The starting design is a 63-residue minibinder with three helices, modelled against a largely helical surface of the photosystem II protein PsbQ from Gloeobacterales.

Target sequence: MRLPEALNREMFALMDRQLAVIDDATATEQALLDRYGENRQTLPNLTDLVAVREEGRENYRRLSNLLLTISGTLPEYATDAVRKLRQTAVFTGERIKTALFTVEEVKRNWRMP

Starting binder: MRREYEAKARQESPREAFLRFLRRYFRFVRSENPDAELTPEVIEEAMRLFNGMLDVDAFFGLR

Predicted complex (target, then binder):
């Protein structure tokens, strides 16, 4: 089944945002290591950035799997799958906000651009 | 190359993972509402967000 056009655009926009967050977290982790190293002061933030990256990979996988499942779902059964997609989008959006704040917090803590 | 902190994060128990998420979530909540307290309601919302991903997996894997 094909999704409504607006919902389809929203899903791919979320997936794109998720990839951007993963990249931002990875770049920030590398910058923190390069500039300050791994020590008692940096370790909490390095760990948080790993969590952001792994969480983002999970979110991306779930969204892509939902989209593939819906494509292969008969219209009769699609209502539940679409409802789950919308719920997943809401959760993903909220997790992205938390993840972005975490990355920005690390940047502020270490005075990074 | 995998660093020690990365390997340790990958081995976290579900409880450890939740507590780490809760700490990040609460700091985010306070960024939007500086007066926010770590109430049972905040913890419950964090649990809903954390556990909601598991419900999606069950939908794909079992039904």

The binder's first helix sets Y5 among the target's L43, L46 and V50. Its second offers arginines to the target's acidic D48, E55 and E105, and rests F28 beside the target's F101. Its third lays L49, M53, V56, F59 and F60 along a stretch that includes the target's F91, T88, A81 and L66.

Every structure and outcome here is computed, and none has been confirmed by experiment. Each round makes one substitution in the parent, the best binder so far.

Does R24L, in the second helix, leave the target bound more firmly than the starting design does? Yes, more firmly, by prediction. The arginine lies against the target's D48 and T102 and forms a salt bridge with its E55. Leucine keeps the contacts with D48 and T102 but gives up the bridge, while the binder's R27 loses its own to D48. Perhaps a compact hydrophobic group suits this spot better than a charge that must shed water to fit. R24L is carried forward.

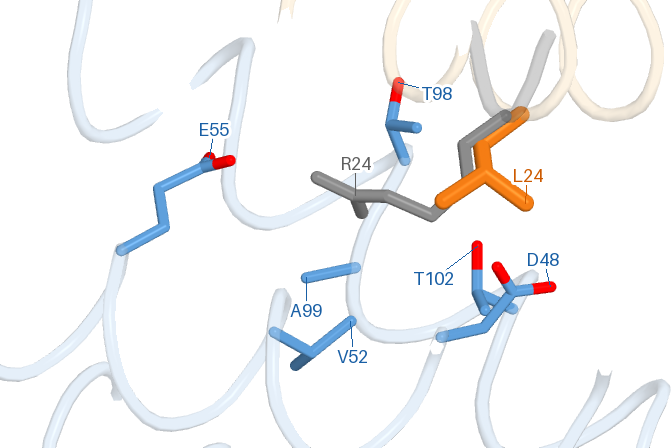
R24L near the target's D48, E55 and T102, with the old side chain in gray, the new one in orange and target residues in blue. The close-ups each come from a single predicted structure, whose polar contacts are dashed; some don't hold up in repeat predictions, and the text doesn't count them.

True or false: Y5K, in the first helix, would cost the binder some of its binding. True, and the predicted loss is large. Tyrosine hydrogen-bonds to the target's E29 and nestles among its E38, L43, L46 and V50. With lysine, the binder cannot be placed reliably, so its contacts are unknown. Nearby glutamates might seem inviting, but a thin, charged chain probably cannot replace a ring among those hydrophobic residues.

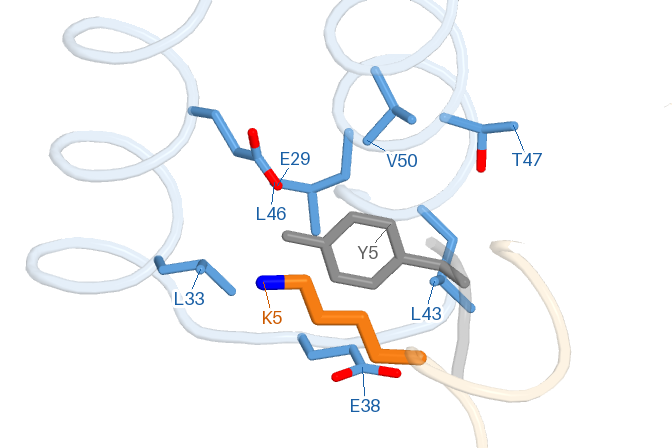
Y5K laid onto the earlier design's pose, with the target's E29, E38, L43, L46 and V50.

Would F21H, in the second helix, be worth keeping? No, predicted binding declines sharply. In the parent, phenylalanine touches the target's T98. Histidine instead meets the target's R95 and hydrogen-bonds to it. That new bond evidently does not pay for the change, possibly because the smaller, more polar ring fills the space less well.

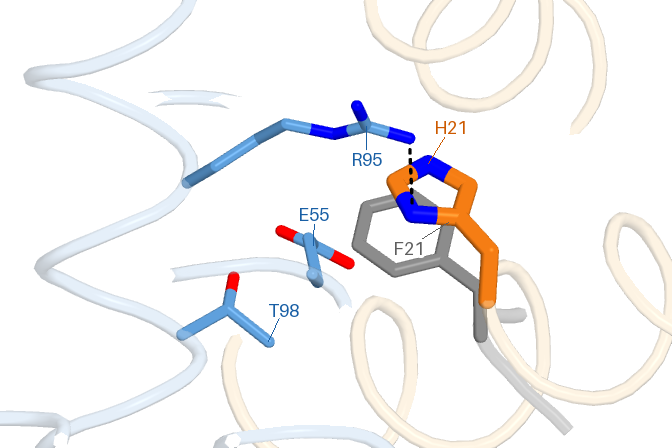
F21H with the target's E55, R95 and T98.

Does F60Y, in the third helix, weaken or strengthen the grip? It weakens it greatly in the model. Phenylalanine sits against the target's N65, L66 and T69, whereas the tyrosine variant has no dependable placement. Only a hydroxyl has been added, which suggests that the ring's tip has either no spare room or no polar partner.

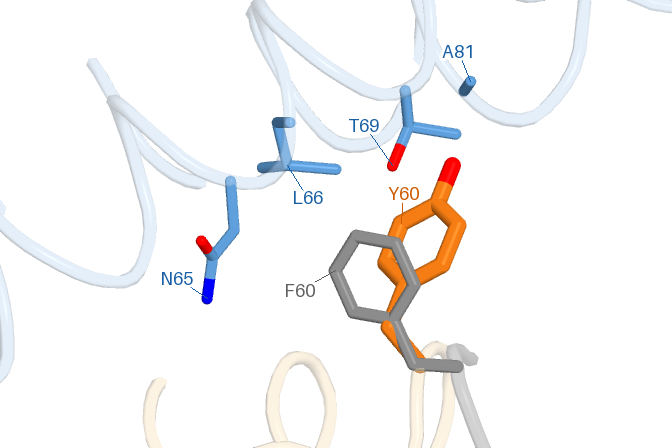
F60Y with the target's N65, L66, T69 and A81.

Might D55Y, also in the third helix, hold the target more firmly than the parent does? No, the predicted hold is far weaker. Aspartate only grazes the target's K84, and with tyrosine the model settles on no trustworthy arrangement. Losing a negative charge near that lysine could matter, as could the added bulk, but so faint a contact does not explain so large a loss.

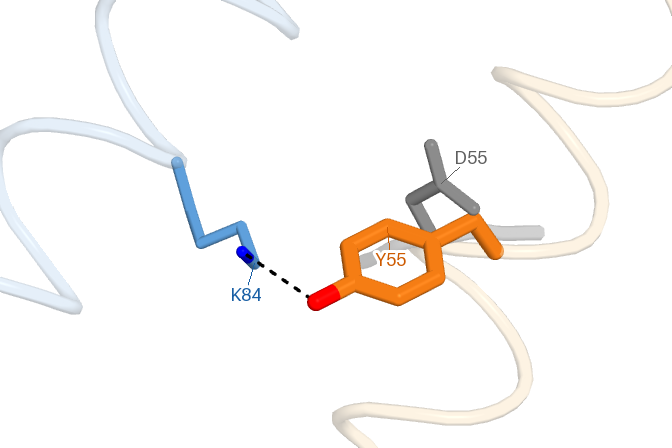
D55Y with the target's K84.

True or false: F21Y would cost the binder some of its binding. False; it is predicted to gain. Tyrosine keeps the phenylalanine's contact with the target's T98 and also reaches its R95. Histidine reached R95 too, but let go of T98, so the advantage seems to lie in a full-sized ring that spans both. F21Y joins R24L in the parent.

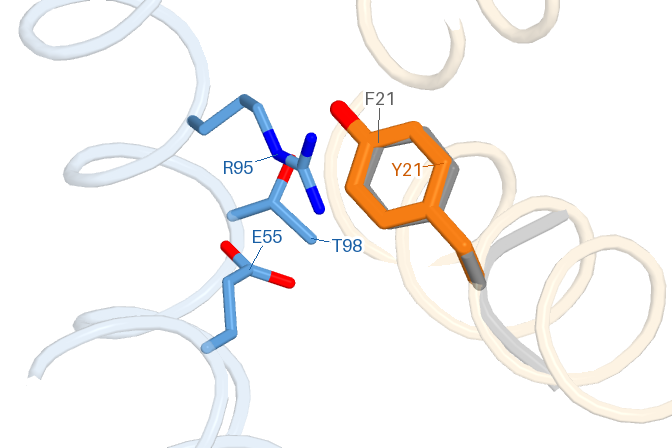
F21Y with the target's E55, R95 and T98.

If A17K were adopted in the second helix, would it earn its place? Yes, computed binding improves. Alanine has no consistent contact with the target, and lysine just brushes its E55. Meanwhile, the binder's F50 loses a backbone hydrogen bond to the target's R95. A positive charge near an acidic patch may help, though the contacts alone hardly account for the gain. A17K is carried forward as well.

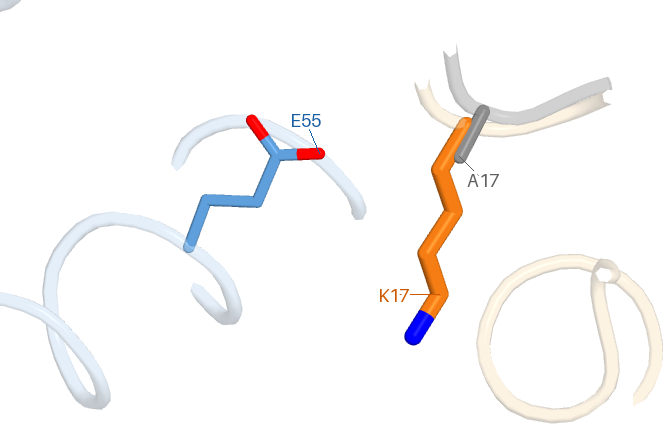
A17K with the target's E55.

What does L24K do to the grip: weaken it or strengthen it? The prediction is a much weaker grip. Lysine retains the leucine's contact with the target's T102 and restores the salt bridge to its E55, and the binder's R27 regains its bridge to the target's D48. Yet both positive side chains tried at position 24 fare worse than leucine. The likely lesson is that hydrophobic packing here is worth more than ion pairs.

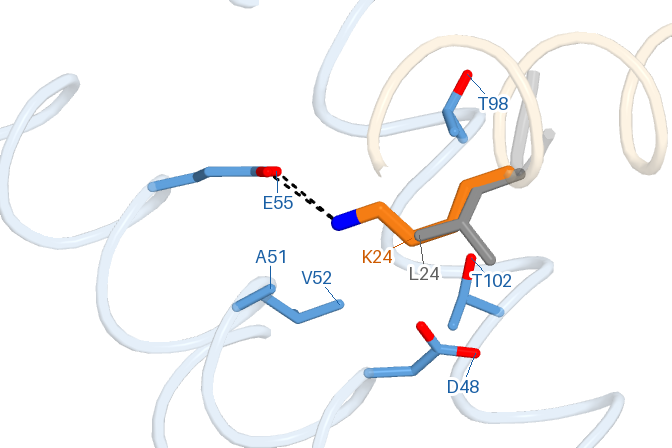
L24K with the target's D48, E55 and T102.

Is the target bound more firmly after S31D, further along the second helix? No, less firmly, according to the model. Serine and aspartate both lie against the target's F101. Elsewhere, the binder's K17 gains a salt bridge to the target's E58, and its R20 slips off the target's T47. A carboxylate is plausibly a poor neighbour for a nonpolar ring.

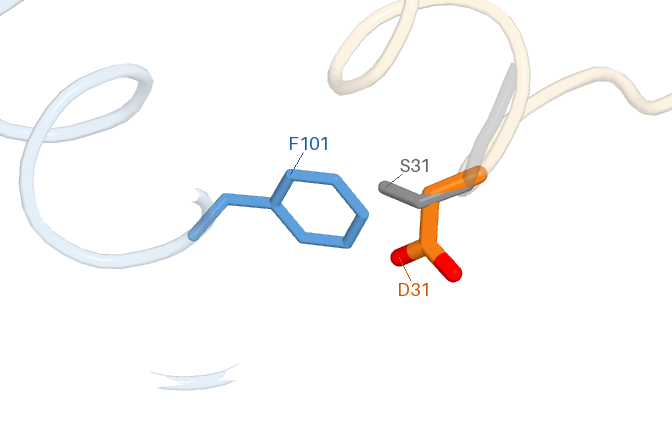
S31D with the target's F101.

True or false: L54E, in the third helix, would give up some binding. True, the model expects a loss. Leucine makes only glancing contact with the target's R62, while glutamate forms a salt bridge with it. The binder's D57 already pairs with that arginine, so another acid may add little, and leucine may be supporting the binder's own fold.

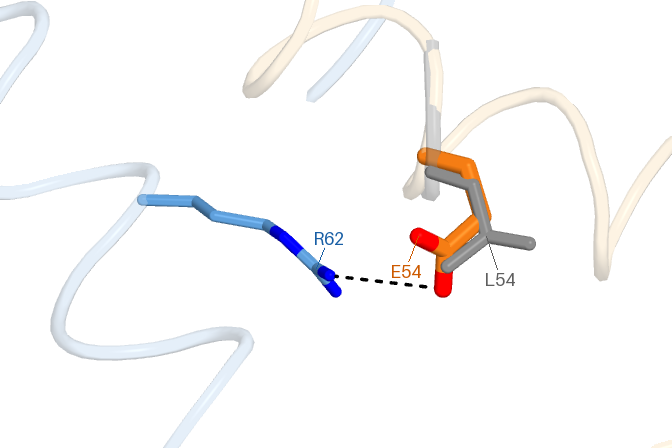
L54E with the target's R62.

Would the longer acid of S31E be worth keeping? No, predicted binding falls steeply. Glutamate still meets the target's F101, as serine does, but the binder's R20, Y21 and L24 lose their respective contacts with the target's T47, T98 and T102. New salt bridges from the binder's K17 and R27 do not compensate. Both acids seem unwelcome here, and the longer one appears to unsettle more of the helix.

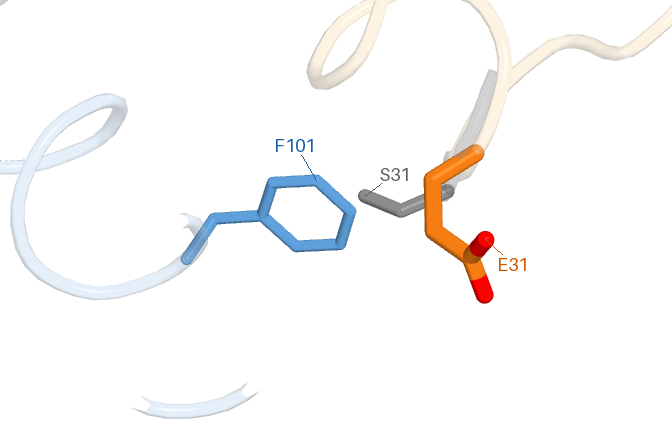
S31E with the target's F101.

Does F28I, in the second helix, loosen or tighten the hold? It loosens it considerably in the prediction. Phenylalanine covers the target's K97, T98 and F101, but isoleucine no longer reaches K97, and contacts along the binder's third helix shift too. Being hydrophobic is apparently not enough when the side chain is short and branches close to the backbone.

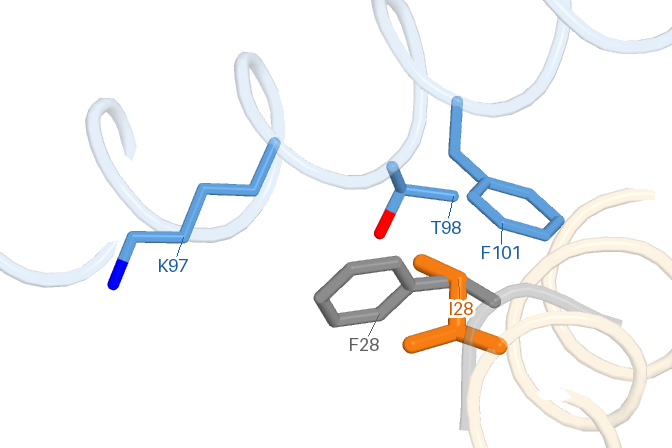
F28I with the target's K97, T98 and F101.

Could R20K, in the same helix, bind the target more firmly than the parent? No, far less firmly, as modelled. Arginine leans on the target's T47 and forms a salt bridge with its D48. Lysine only skims T47 and loses the bridge, although the binder's R27 picks one up with D48. The charge is unchanged, so arginine's reach and broad, flat end are probably what count.

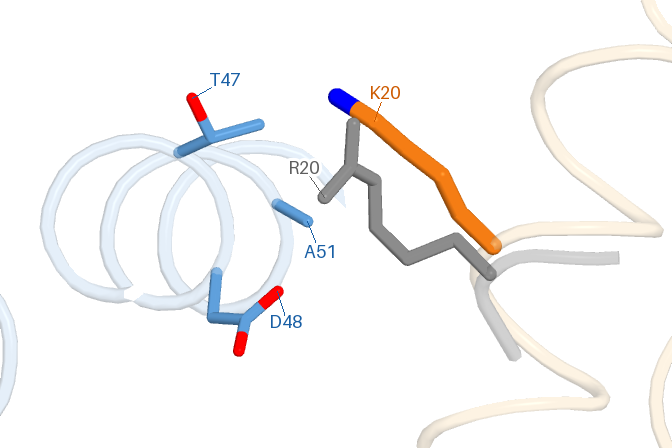
R20K with the target's T47, D48 and A51.

True or false: Y5V would cost some binding. True, predicted binding drops. Valine touches the target's T47 and V50, but forfeits the tyrosine's hydrogen bond to E29 and its contacts with E38, L43 and L46. The binder's R3 also leaves the target's L33 and E38. The loss is milder than with lysine, consistent with a site that prefers hydrophobic side chains and is best filled by a large one.

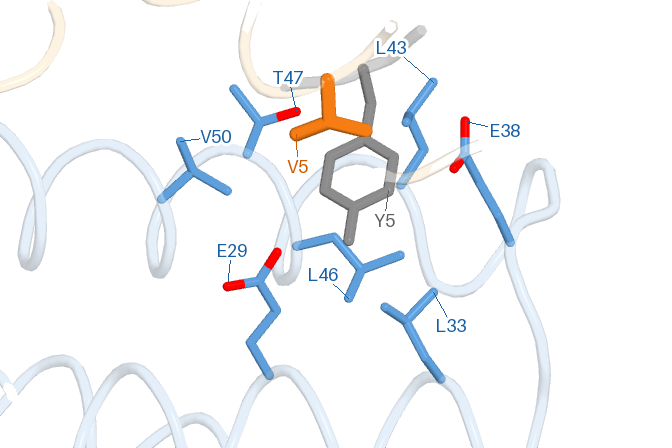
Y5V with the target's E29, E38, L43, L46, T47 and V50.

Is R10G, in the first helix, worth adopting? No, computed binding suffers badly. Arginine lies along the target's E54 and forms a salt bridge with it, despite sitting near the target's positive R53 and R57. Glycine makes no lasting contact, and the binder's neighbouring A9 comes away from the target's V50. Any relief from repulsion is presumably outweighed by the lost bridge and by glycine's tendency to destabilize helices.

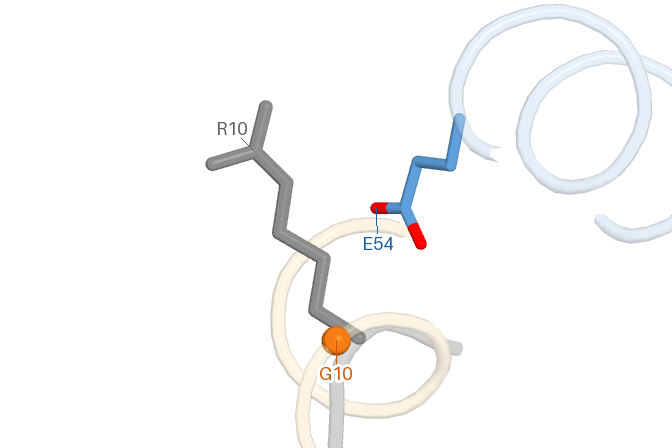
R10G with the target's E54.

Does F28M weaken or strengthen the grip? Neither; the predicted grip is essentially unchanged. Methionine covers the target's K97, T98 and F101 just as phenylalanine does, and the binder's D57 gains a salt bridge to the target's R61. Set beside isoleucine, this suggests that the position needs hydrophobic reach more than an aromatic ring. The parent keeps F28.

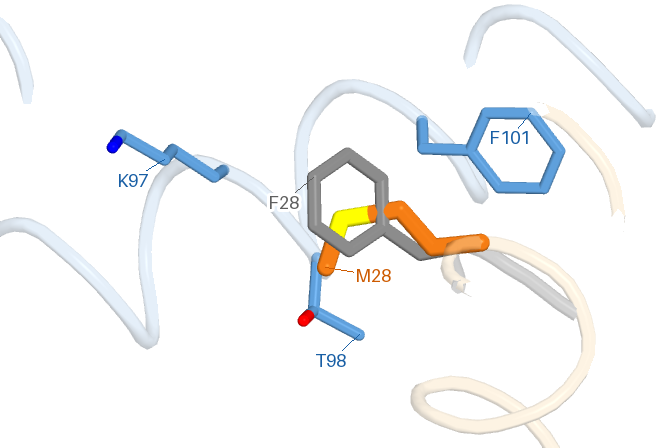
F28M with the target's K97, T98 and F101.

Does F50L, in the third helix, leave the target more firmly held? No, the modelled hold is much weaker. Phenylalanine is only at the fringe of the target's R95, and leucine has no regular contact at all. However, the binder's R10, Y21 and V56 lose contacts with the target's E54, T98 and L66, respectively. With changes on all three helices, the ring may be bracing the binder from within.

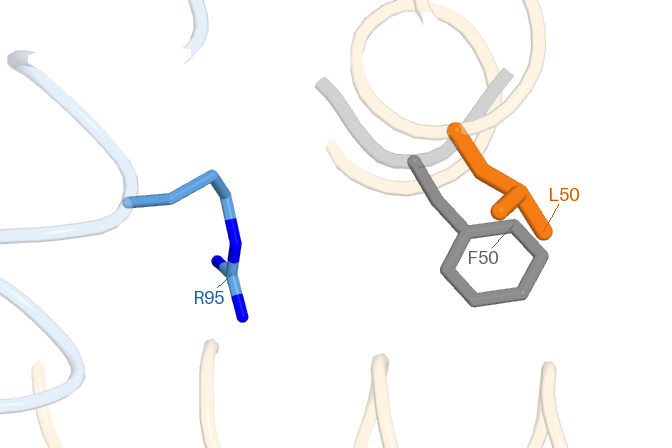
F50L with the target's R95.

The best design overall carries A17K, F21Y and R24L, all in the second helix, and is predicted to bind far better than the starting design.

Final binder: MRREYEAKARQESPREKFLRYLRLYFRFVRSENPDAELTPEVIEEAMRLFNGMLDVDAFFGLR

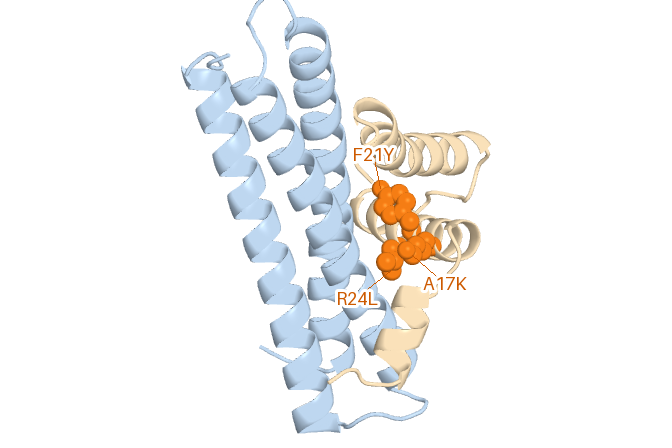
The whole final complex, with the target in pale blue, the binder in pale orange and the side chains that differ from the start as orange spheres.

So what does this target want from a binder? On the first helix, the predictions favor tyrosine at position 5, filling the site by the target's L43, L46 and V50 while bonding to E29, and arginine at 10, facing the target's E54. On the second, they favor lysine at 17 near the target's E55, arginine at 20 for its D48, tyrosine at 21 across its R95 and T98, and leucine at 24 against its T102. Position 28 does best with a far-reaching hydrophobic side chain, phenylalanine or methionine, and 31 with small, neutral serine, both beside the target's F101.

On the third helix, they favor phenylalanine at 60 against the target's L66 and T69, and retaining F50, L54 and D55 despite their faint contacts. The binder's L49, M53, V56 and F59 also line the interface, though no round tests them.

The predictions argue against lysine at 5, positive charge at 24, acids at 31 or 54, smaller side chains at 5, 10, 20, 21 or 50, isoleucine at 28, and tyrosine at 55 or 60. Above all, they favor well-fitted packing over a new salt bridge or hydrogen bond gained at its expense.